# An antibody Fv against the helix and acidic strand of a bacterial protein

A glutamate stood out on one helix of the target, a bacterial protein implicated in iron transport, with lysines to one side and a histidine to the other. Beside that helix ran a strand of alternating aspartates and hydrophobic residues.

Target sequence: MDDFDKDANKILEQLSHFFENFWADTDVDLFEDCLIVILPDGLQYLINKHGPTHQIWISSPFTGGHHFKQKQDTWIHTRTNEQLEHFLQHEKNNHAS

Starting Fv: VH: EVQLVQSGRGLVRPGGSLRLSCAASGFTLSDYYMSWVRQGPGMGLEWVSTISVYEDSIYYVDSVKGRFTISRDNSKDTLFLHMTSLRAEDTAVYYCAKDLSKYSSGYGWDSWGQGTLVTVSS VL: DIVMTQSPSTLSASVGDRVTITCRASQSGNRKLAWYQQKPGKAPKLLMYKVSNLHTGVPSRFSGSGSGTEFTLTISSLQTDDFATYYCQKYRQGIYTFGPGTKVEIK

Structures and outcomes were computed rather than measured, with each effect inferred by comparing modelled interfaces. Numbering is sequential along each chain; binder residues carry VH or VL, and all others are the target's.

At the start, VH Tyr33 hydrogen-bonded to that glutamate, Glu13, and to His17. CDR-L3 met Glu20 and Asn21, while CDR-H3 lay against Asp29, Leu30 and Glu32.

## The strand and the end of the helix

The VH Tyr103→Thr + VL Lys32→His variant showed diminished predicted binding relative to the start. VH Tyr103 had rested against Leu30 and Glu32, while VL Lys32 grazed Glu20 and Val28. The variant could not be placed reliably, so lost aromatic surface and lost charge were only possible causes. The starting design remained the current lead.

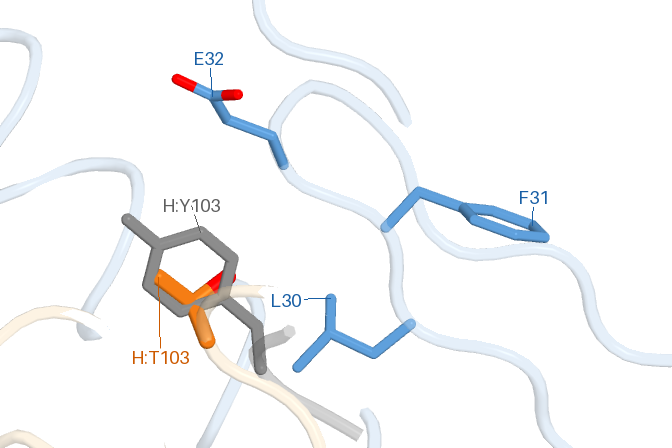
VH Tyr103→Thr beside Leu30, Phe31 and Glu32, with the old side chain gray, the new one orange and target residues blue. In every panel, a dashed line is a polar contact in that particular model; the text follows the consensus of the predictions, so the two can differ.

In simulations, the VH Tyr107→His + VL Arg92→Tyr + VL Gln93→Asn variant bound about as favorably as the current lead. VH His107 preserved the packing and hydrogen bond with Asp29. VL Tyr92 took over bonding to Asn21 from VL Gln93, and VL Asn93 made a backbone hydrogen bond with Glu20. Polar contacts seemed mainly redistributed, and the substitutions were not kept.

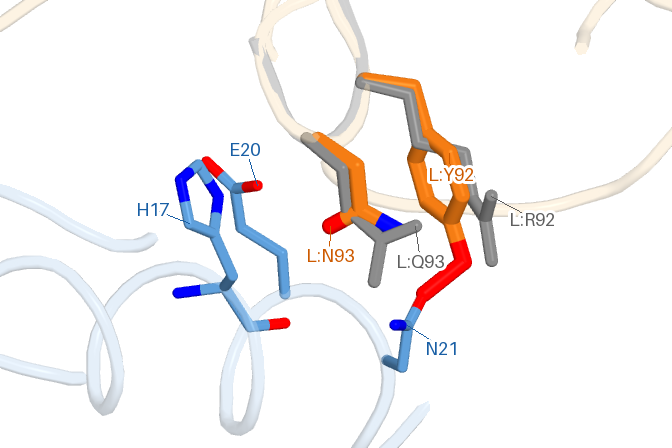
VL Gln93→Asn + VL Arg92→Tyr near His17, Glu20 and Asn21, with the old binder laid onto the new pose.

Introducing VH Tyr59→Asn + VL Lys32→Val brought a steep decline in predicted binding. VH Tyr59 had only brushed His17, and VL Lys32 had only brushed Glu20 and Val28. Such faint contacts did not explain the loss, and no dependable pose emerged. The starting design stayed.

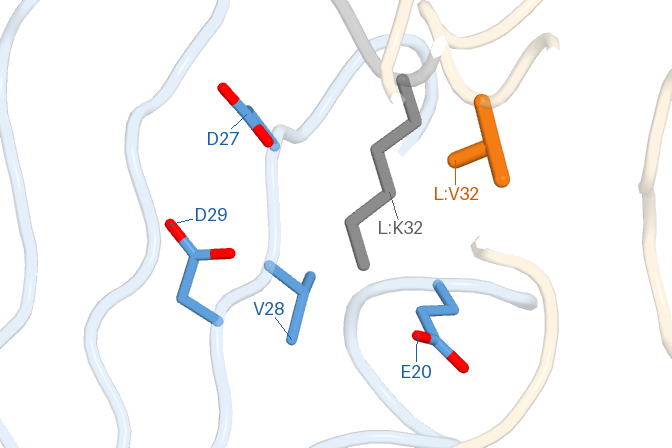
VL Lys32→Val with Glu20, Asp27, Val28 and Asp29.

For modelled binding, VH Ser57→Ile + VL Gln93→Arg was beneficial. VH Ser57 had scarcely reached His17, whereas isoleucine lay against both Glu13 and His17, and VH Tyr59 also settled onto His17. VL Arg93 gave up the hydrogen bond to Asn21 for one to the Glu20 backbone and leaned on both residues. Fuller coverage of the helix probably helped, though neither substitution was tested alone. This variant became the current lead.

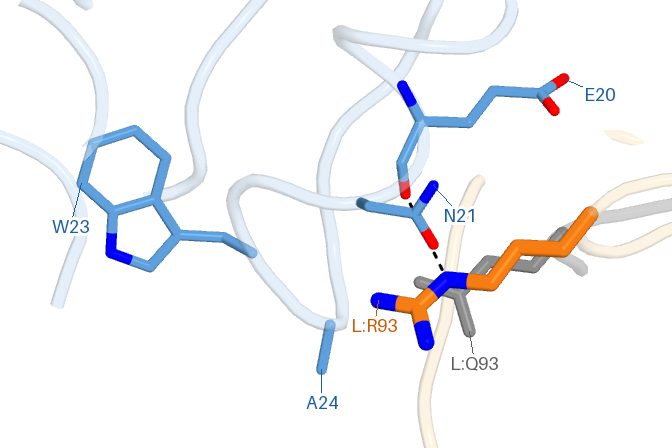
VL Gln93→Arg among Glu20, Asn21, Trp23 and Ala24.

## The loop at Phe31 and Glu32

Under VH Val53→Thr + VH Glu55→Gly + VH Ser101→Arg + VH Tyr103→Lys, the predicted interface became much stronger. VH Thr53 hydrogen-bonded to Glu13, which valine had hardly met, and VH Lys103 added a salt bridge to the existing packing on Glu32. VH position 55 still had no steady partner, and VH position 101 still only skimmed Leu30.

Elsewhere, VH Tyr33 exchanged its hydrogen bonds to Glu13 and His17 for packing on Leu30, and VH Tyr107 lost its bond to Asp29. The new hydroxyl and a more positive charge plausibly suited this acidic surface. All four substitutions were carried forward.

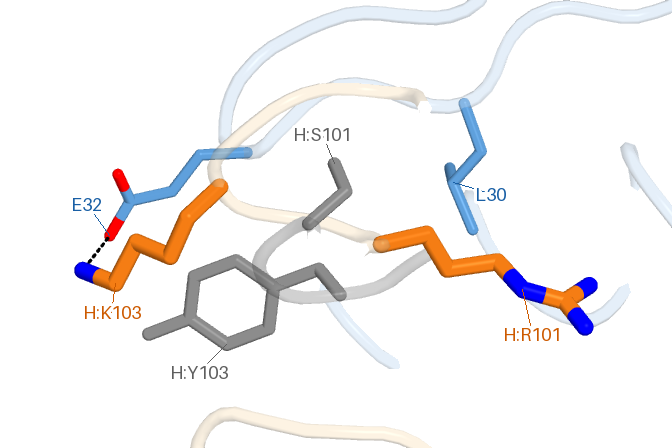
VH Tyr103→Lys + VH Ser101→Arg near Leu30 and Glu32, with the old binder laid onto the new pose.

The VH Lys103→Arg + VH Ser105→Lys + VL Ile95→Arg variant showed enhanced predicted binding. VH Arg103 retained the Glu32 salt bridge, VH Lys105 lay against Phe31 as serine had, and VL position 95 remained without steady contact. The contacts therefore left the gain unexplained, although longer-range attraction to the acidic target may have contributed. This became the current lead.

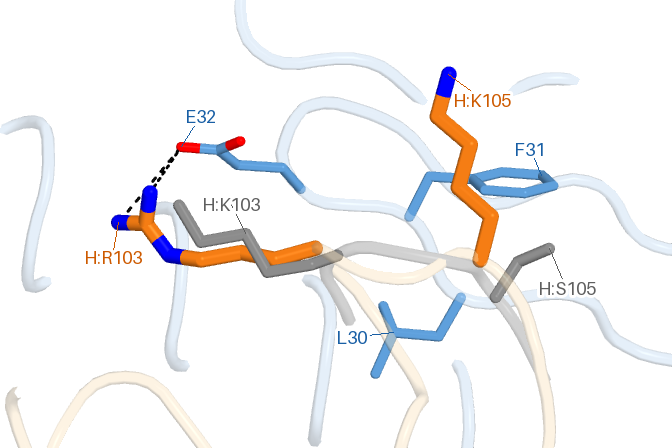
VH Lys103→Arg + VH Ser105→Lys beside Leu30, Phe31 and Glu32.

## The strand edge and its aspartates

In simulations, the VH Arg101→Val + VH Lys102→Ala + VL Lys32→His variant bound far less favorably than the current lead. In that lead, VH Lys102 tied helix to strand: it formed a salt bridge with Glu13, paired backbones with Leu30, and lay across Leu30 and Phe31. Alanine kept none of this, while VH Val101 met Phe31 instead of Leu30.

VL Lys32 by now formed salt bridges with Asp27 and Asp29, whereas histidine, mostly uncharged, offered only hydrogen bonds to Asp29 and the Val28 backbone. Lost charge pairing was a likely cause, and the variant was dropped.

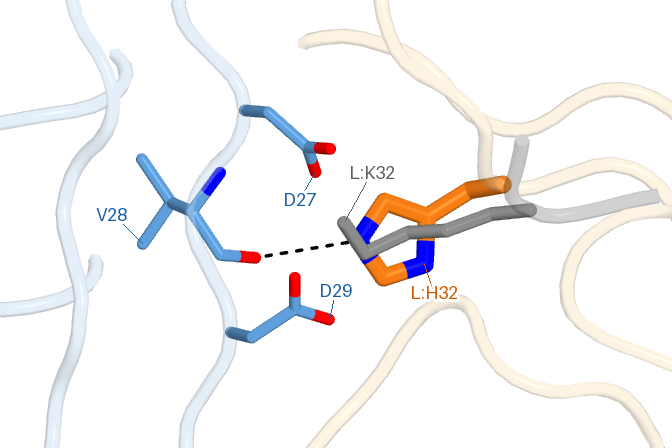
VL Lys32→His facing Asp27, Val28 and Asp29.

Introducing VH Tyr59→His + VL Lys32→Arg gave a large decline in computed binding. VH Tyr59 had hydrogen-bonded to His17 and Asn21, but the shorter histidine merely grazed His17. VL Arg32 held Asp29 and the Val28 backbone yet missed Asp27. Reach and shape apparently mattered even among similar side chains, and the lead was unchanged.

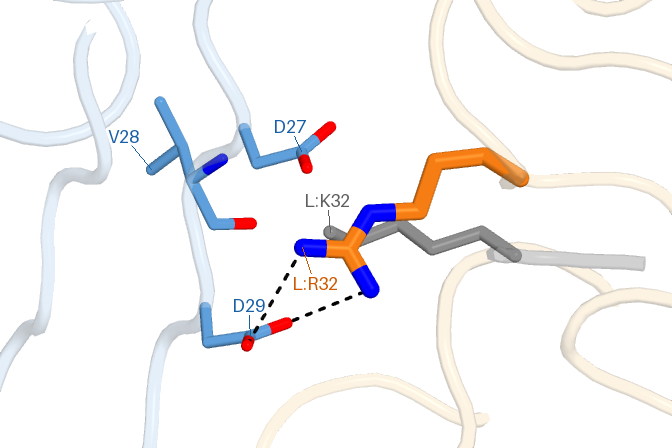
VL Lys32→Arg facing Asp27, Val28 and Asp29.

## Along the helix

For predicted binding, VH Asp56→Ser + VH Arg103→Leu + VL Lys50→Thr was detrimental. VH Ser56 removed a negative charge near Glu13, but also the aspartate's packing on Lys10 and hydrogen bond to Gln14. VH Leu103 lost the Glu32 salt bridge, and VL Thr50 lost a faint contact with Asp29. These losses seemingly outweighed any relief of repulsion, so the lead stood.

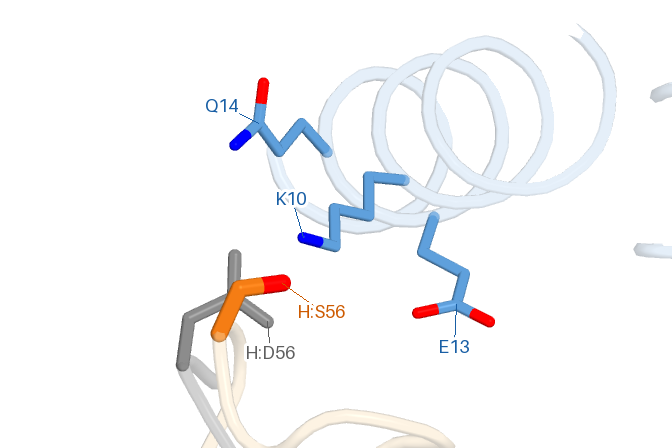
VH Asp56→Ser near Lys10, Glu13 and Gln14.

Under VH Thr53→Val + VH Arg103→Lys + VL Arg93→Leu, the modelled interface became much weaker. VH Val53 had no hydroxyl for Glu13, and VH Lys103 touched Glu32 without the salt bridge it had made earlier. VL Leu93 nestled against His17, Glu20 and Asn21, where arginine had by then made only glancing contacts. The whole pose also shifted, making blame hard to assign. Nothing was kept.

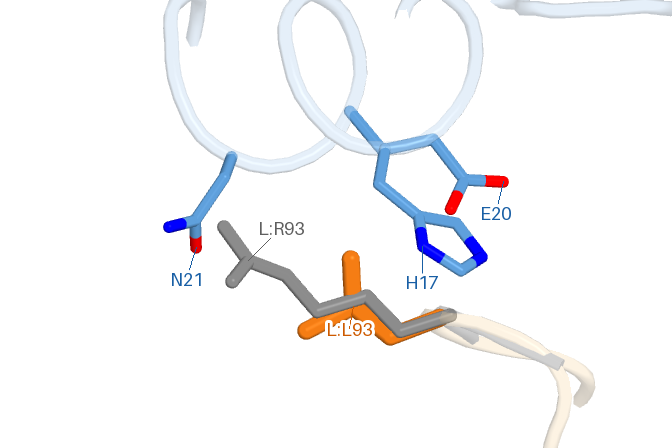
VL Arg93→Leu near His17, Glu20 and Asn21, with the old binder laid onto the new pose.

The VH Tyr54→His + VL Asn30→Leu variant showed diminished predicted binding. VH His54 rested on Lys6 and Lys10 as tyrosine had, and VL Leu30 pressed against Asp27, which asparagine had hardly reached. The contacts gave no clear cause, though a smaller ring or a nonpolar group beside a carboxylate could have been costly. The lead was retained.

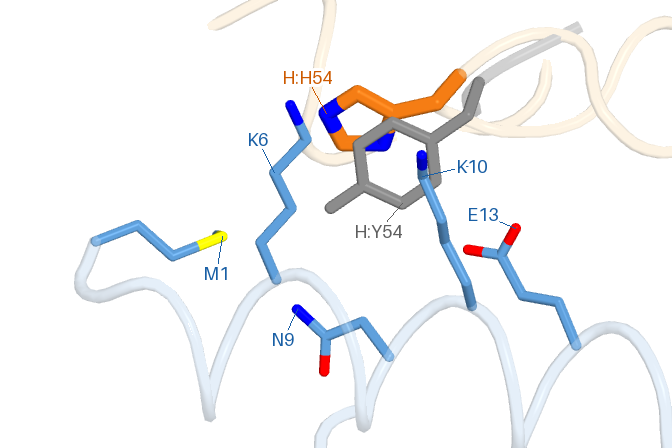
VH Tyr54→His among Met1, Lys6, Asn9, Lys10 and Glu13.

## Glu20 and the helix face

In simulations, the VH Ile57→Met + VH Arg101→Ser + VL Asn30→Ile + VL Tyr91→Arg variant bound far less favorably than the current lead. VH Ile57 had covered Glu13, Gln14 and His17, and VH Arg101 had rested on Leu30. VL Asn30 had skimmed Asp27, while VL Tyr91 both touched and hydrogen-bonded to Glu20. Without a trustworthy pose, the new contacts were unknown, and the variant was set aside.

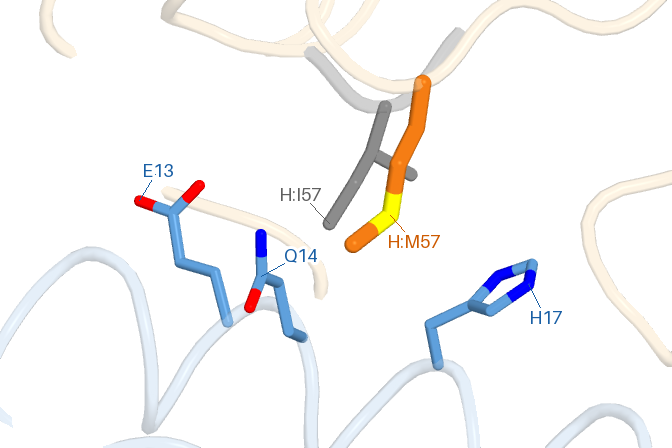
VH Ile57→Met beside Glu13, Gln14 and His17.

Introducing VH Tyr59→Glu + VL Tyr91→Trp + VL Arg93→Tyr produced a sharp decline in expected binding. VH Glu59 lost the hydrogen bonds to His17 and Asn21 and brought negative charge toward an acidic target. VL Trp91 stayed against Glu20 but no longer bonded to it. Closer packing of VL Tyr93 on Asn21 apparently could not compensate, and the lead stayed.

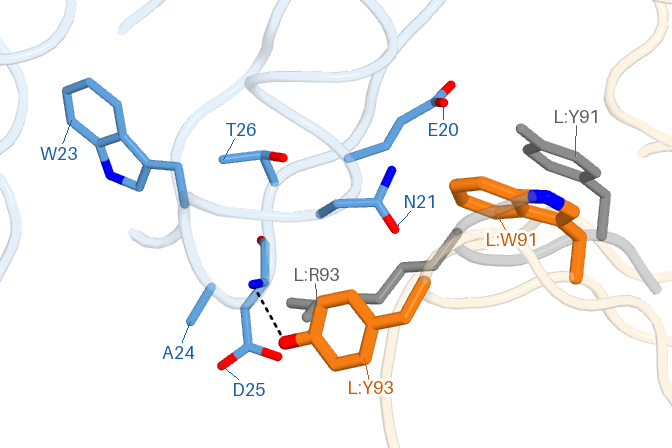
VL Arg93→Tyr + VL Tyr91→Trp near Glu20, Asn21 and Trp23 through Thr26.

For computed binding, VH Tyr54→Phe + VH Tyr107→Phe + VL Tyr91→Phe was strongly detrimental. Each ring still met the target, with VH Phe54 extending onto Asn9 and Glu13. However, VH Phe107 could not hydrogen-bond to the backbone of Val28 and Leu30, nor VL Phe91 to Glu20, and VH Lys102 lost its Glu13 salt bridge. Since only hydroxyls were removed, they appeared important as a group. The tyrosines were retained.

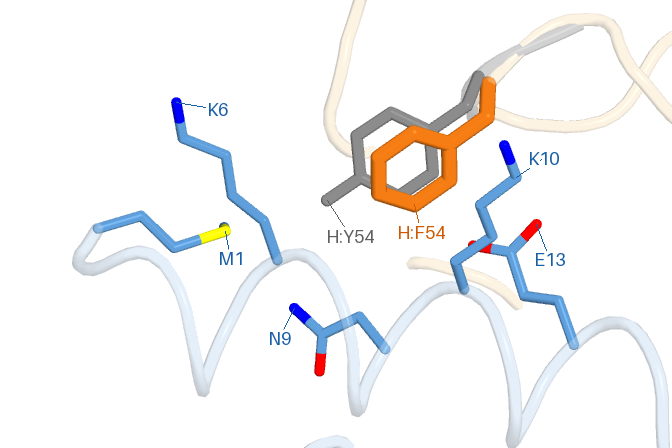
VH Tyr54→Phe among Met1, Lys6, Asn9, Lys10 and Glu13.

Under VH Ile57→Met + VH Arg101→Ser + VL Tyr91→Arg, the predicted interface became much weaker. Replacing these partners of the helix face, Leu30 and Glu20 again left no reliable pose. The earlier loss thus did not require VL Asn30→Ile, although the other three substitutions remained unseparated. The lead did not change.

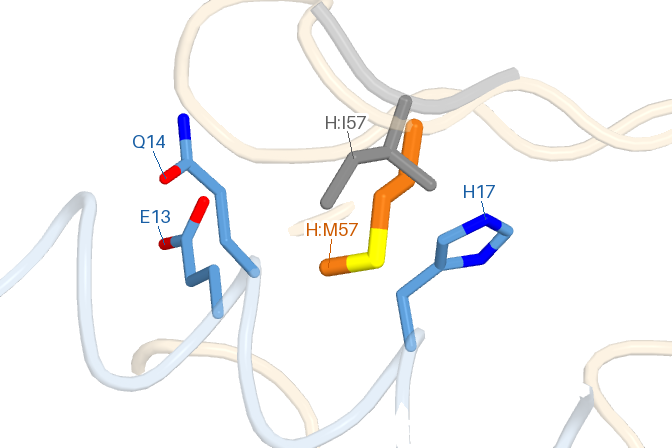
VH Ile57→Met beside Glu13, Gln14 and His17, with the variant laid onto the earlier design's pose.

## The whole interface

The best design carried VH Val53→Thr + VH Glu55→Gly + VH Ser57→Ile + VH Ser101→Arg + VH Tyr103→Arg + VH Ser105→Lys + VL Gln93→Arg + VL Ile95→Arg. Its interface was confidently modelled, and it was predicted to bind far better than the start.

Final Fv: VH: EVQLVQSGRGLVRPGGSLRLSCAASGFTLSDYYMSWVRQGPGMGLEWVSTISTYGDIIYYVDSVKGRFTISRDNSKDTLFLHMTSLRAEDTAVYYCAKDLRKRSKGYGWDSWGQGTLVTVSS VL: DIVMTQSPSTLSASVGDRVTITCRASQSGNRKLAWYQQKPGKAPKLLMYKVSNLHTGVPSRFSGSGSGTEFTLTISSLQTDDFATYYCQKYRRGRYTFGPGTKVEIK

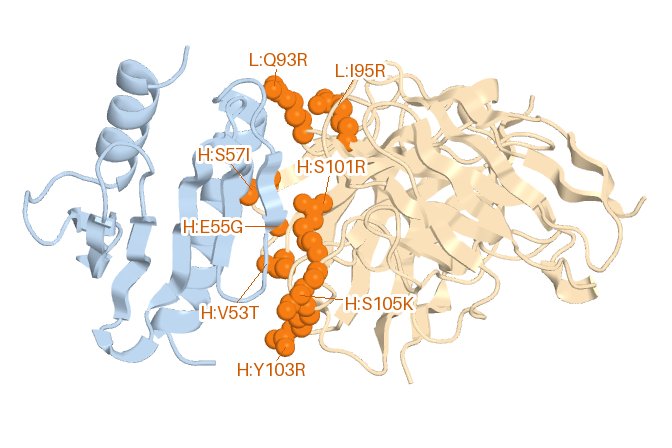
The final complex, with the target pale blue, the binder pale orange and side chains that differ from the start as orange spheres.

The predictions favored positive side chains facing the target's carboxylates: VH Lys102 at Glu13, VH Arg103 at Glu32, VL Lys32 at Asp27 and Asp29, and VL Arg92 at Asp25. They also favored well-placed hydroxyls, with VH Thr53 at Glu13, VH Tyr59 at His17 and Asn21, VH Tyr107 at the strand backbone, and VL Tyr91 at Glu20. VH Tyr33, VH Tyr54 and VH Ile57 supplied bulk against the helix.

They disfavored combinations that removed those charges or hydroxyls, shortened VH Tyr59, or replaced VL Lys32, even with arginine. Because substitutions always came in groups, these preferences were better supported as a pattern than at any single position.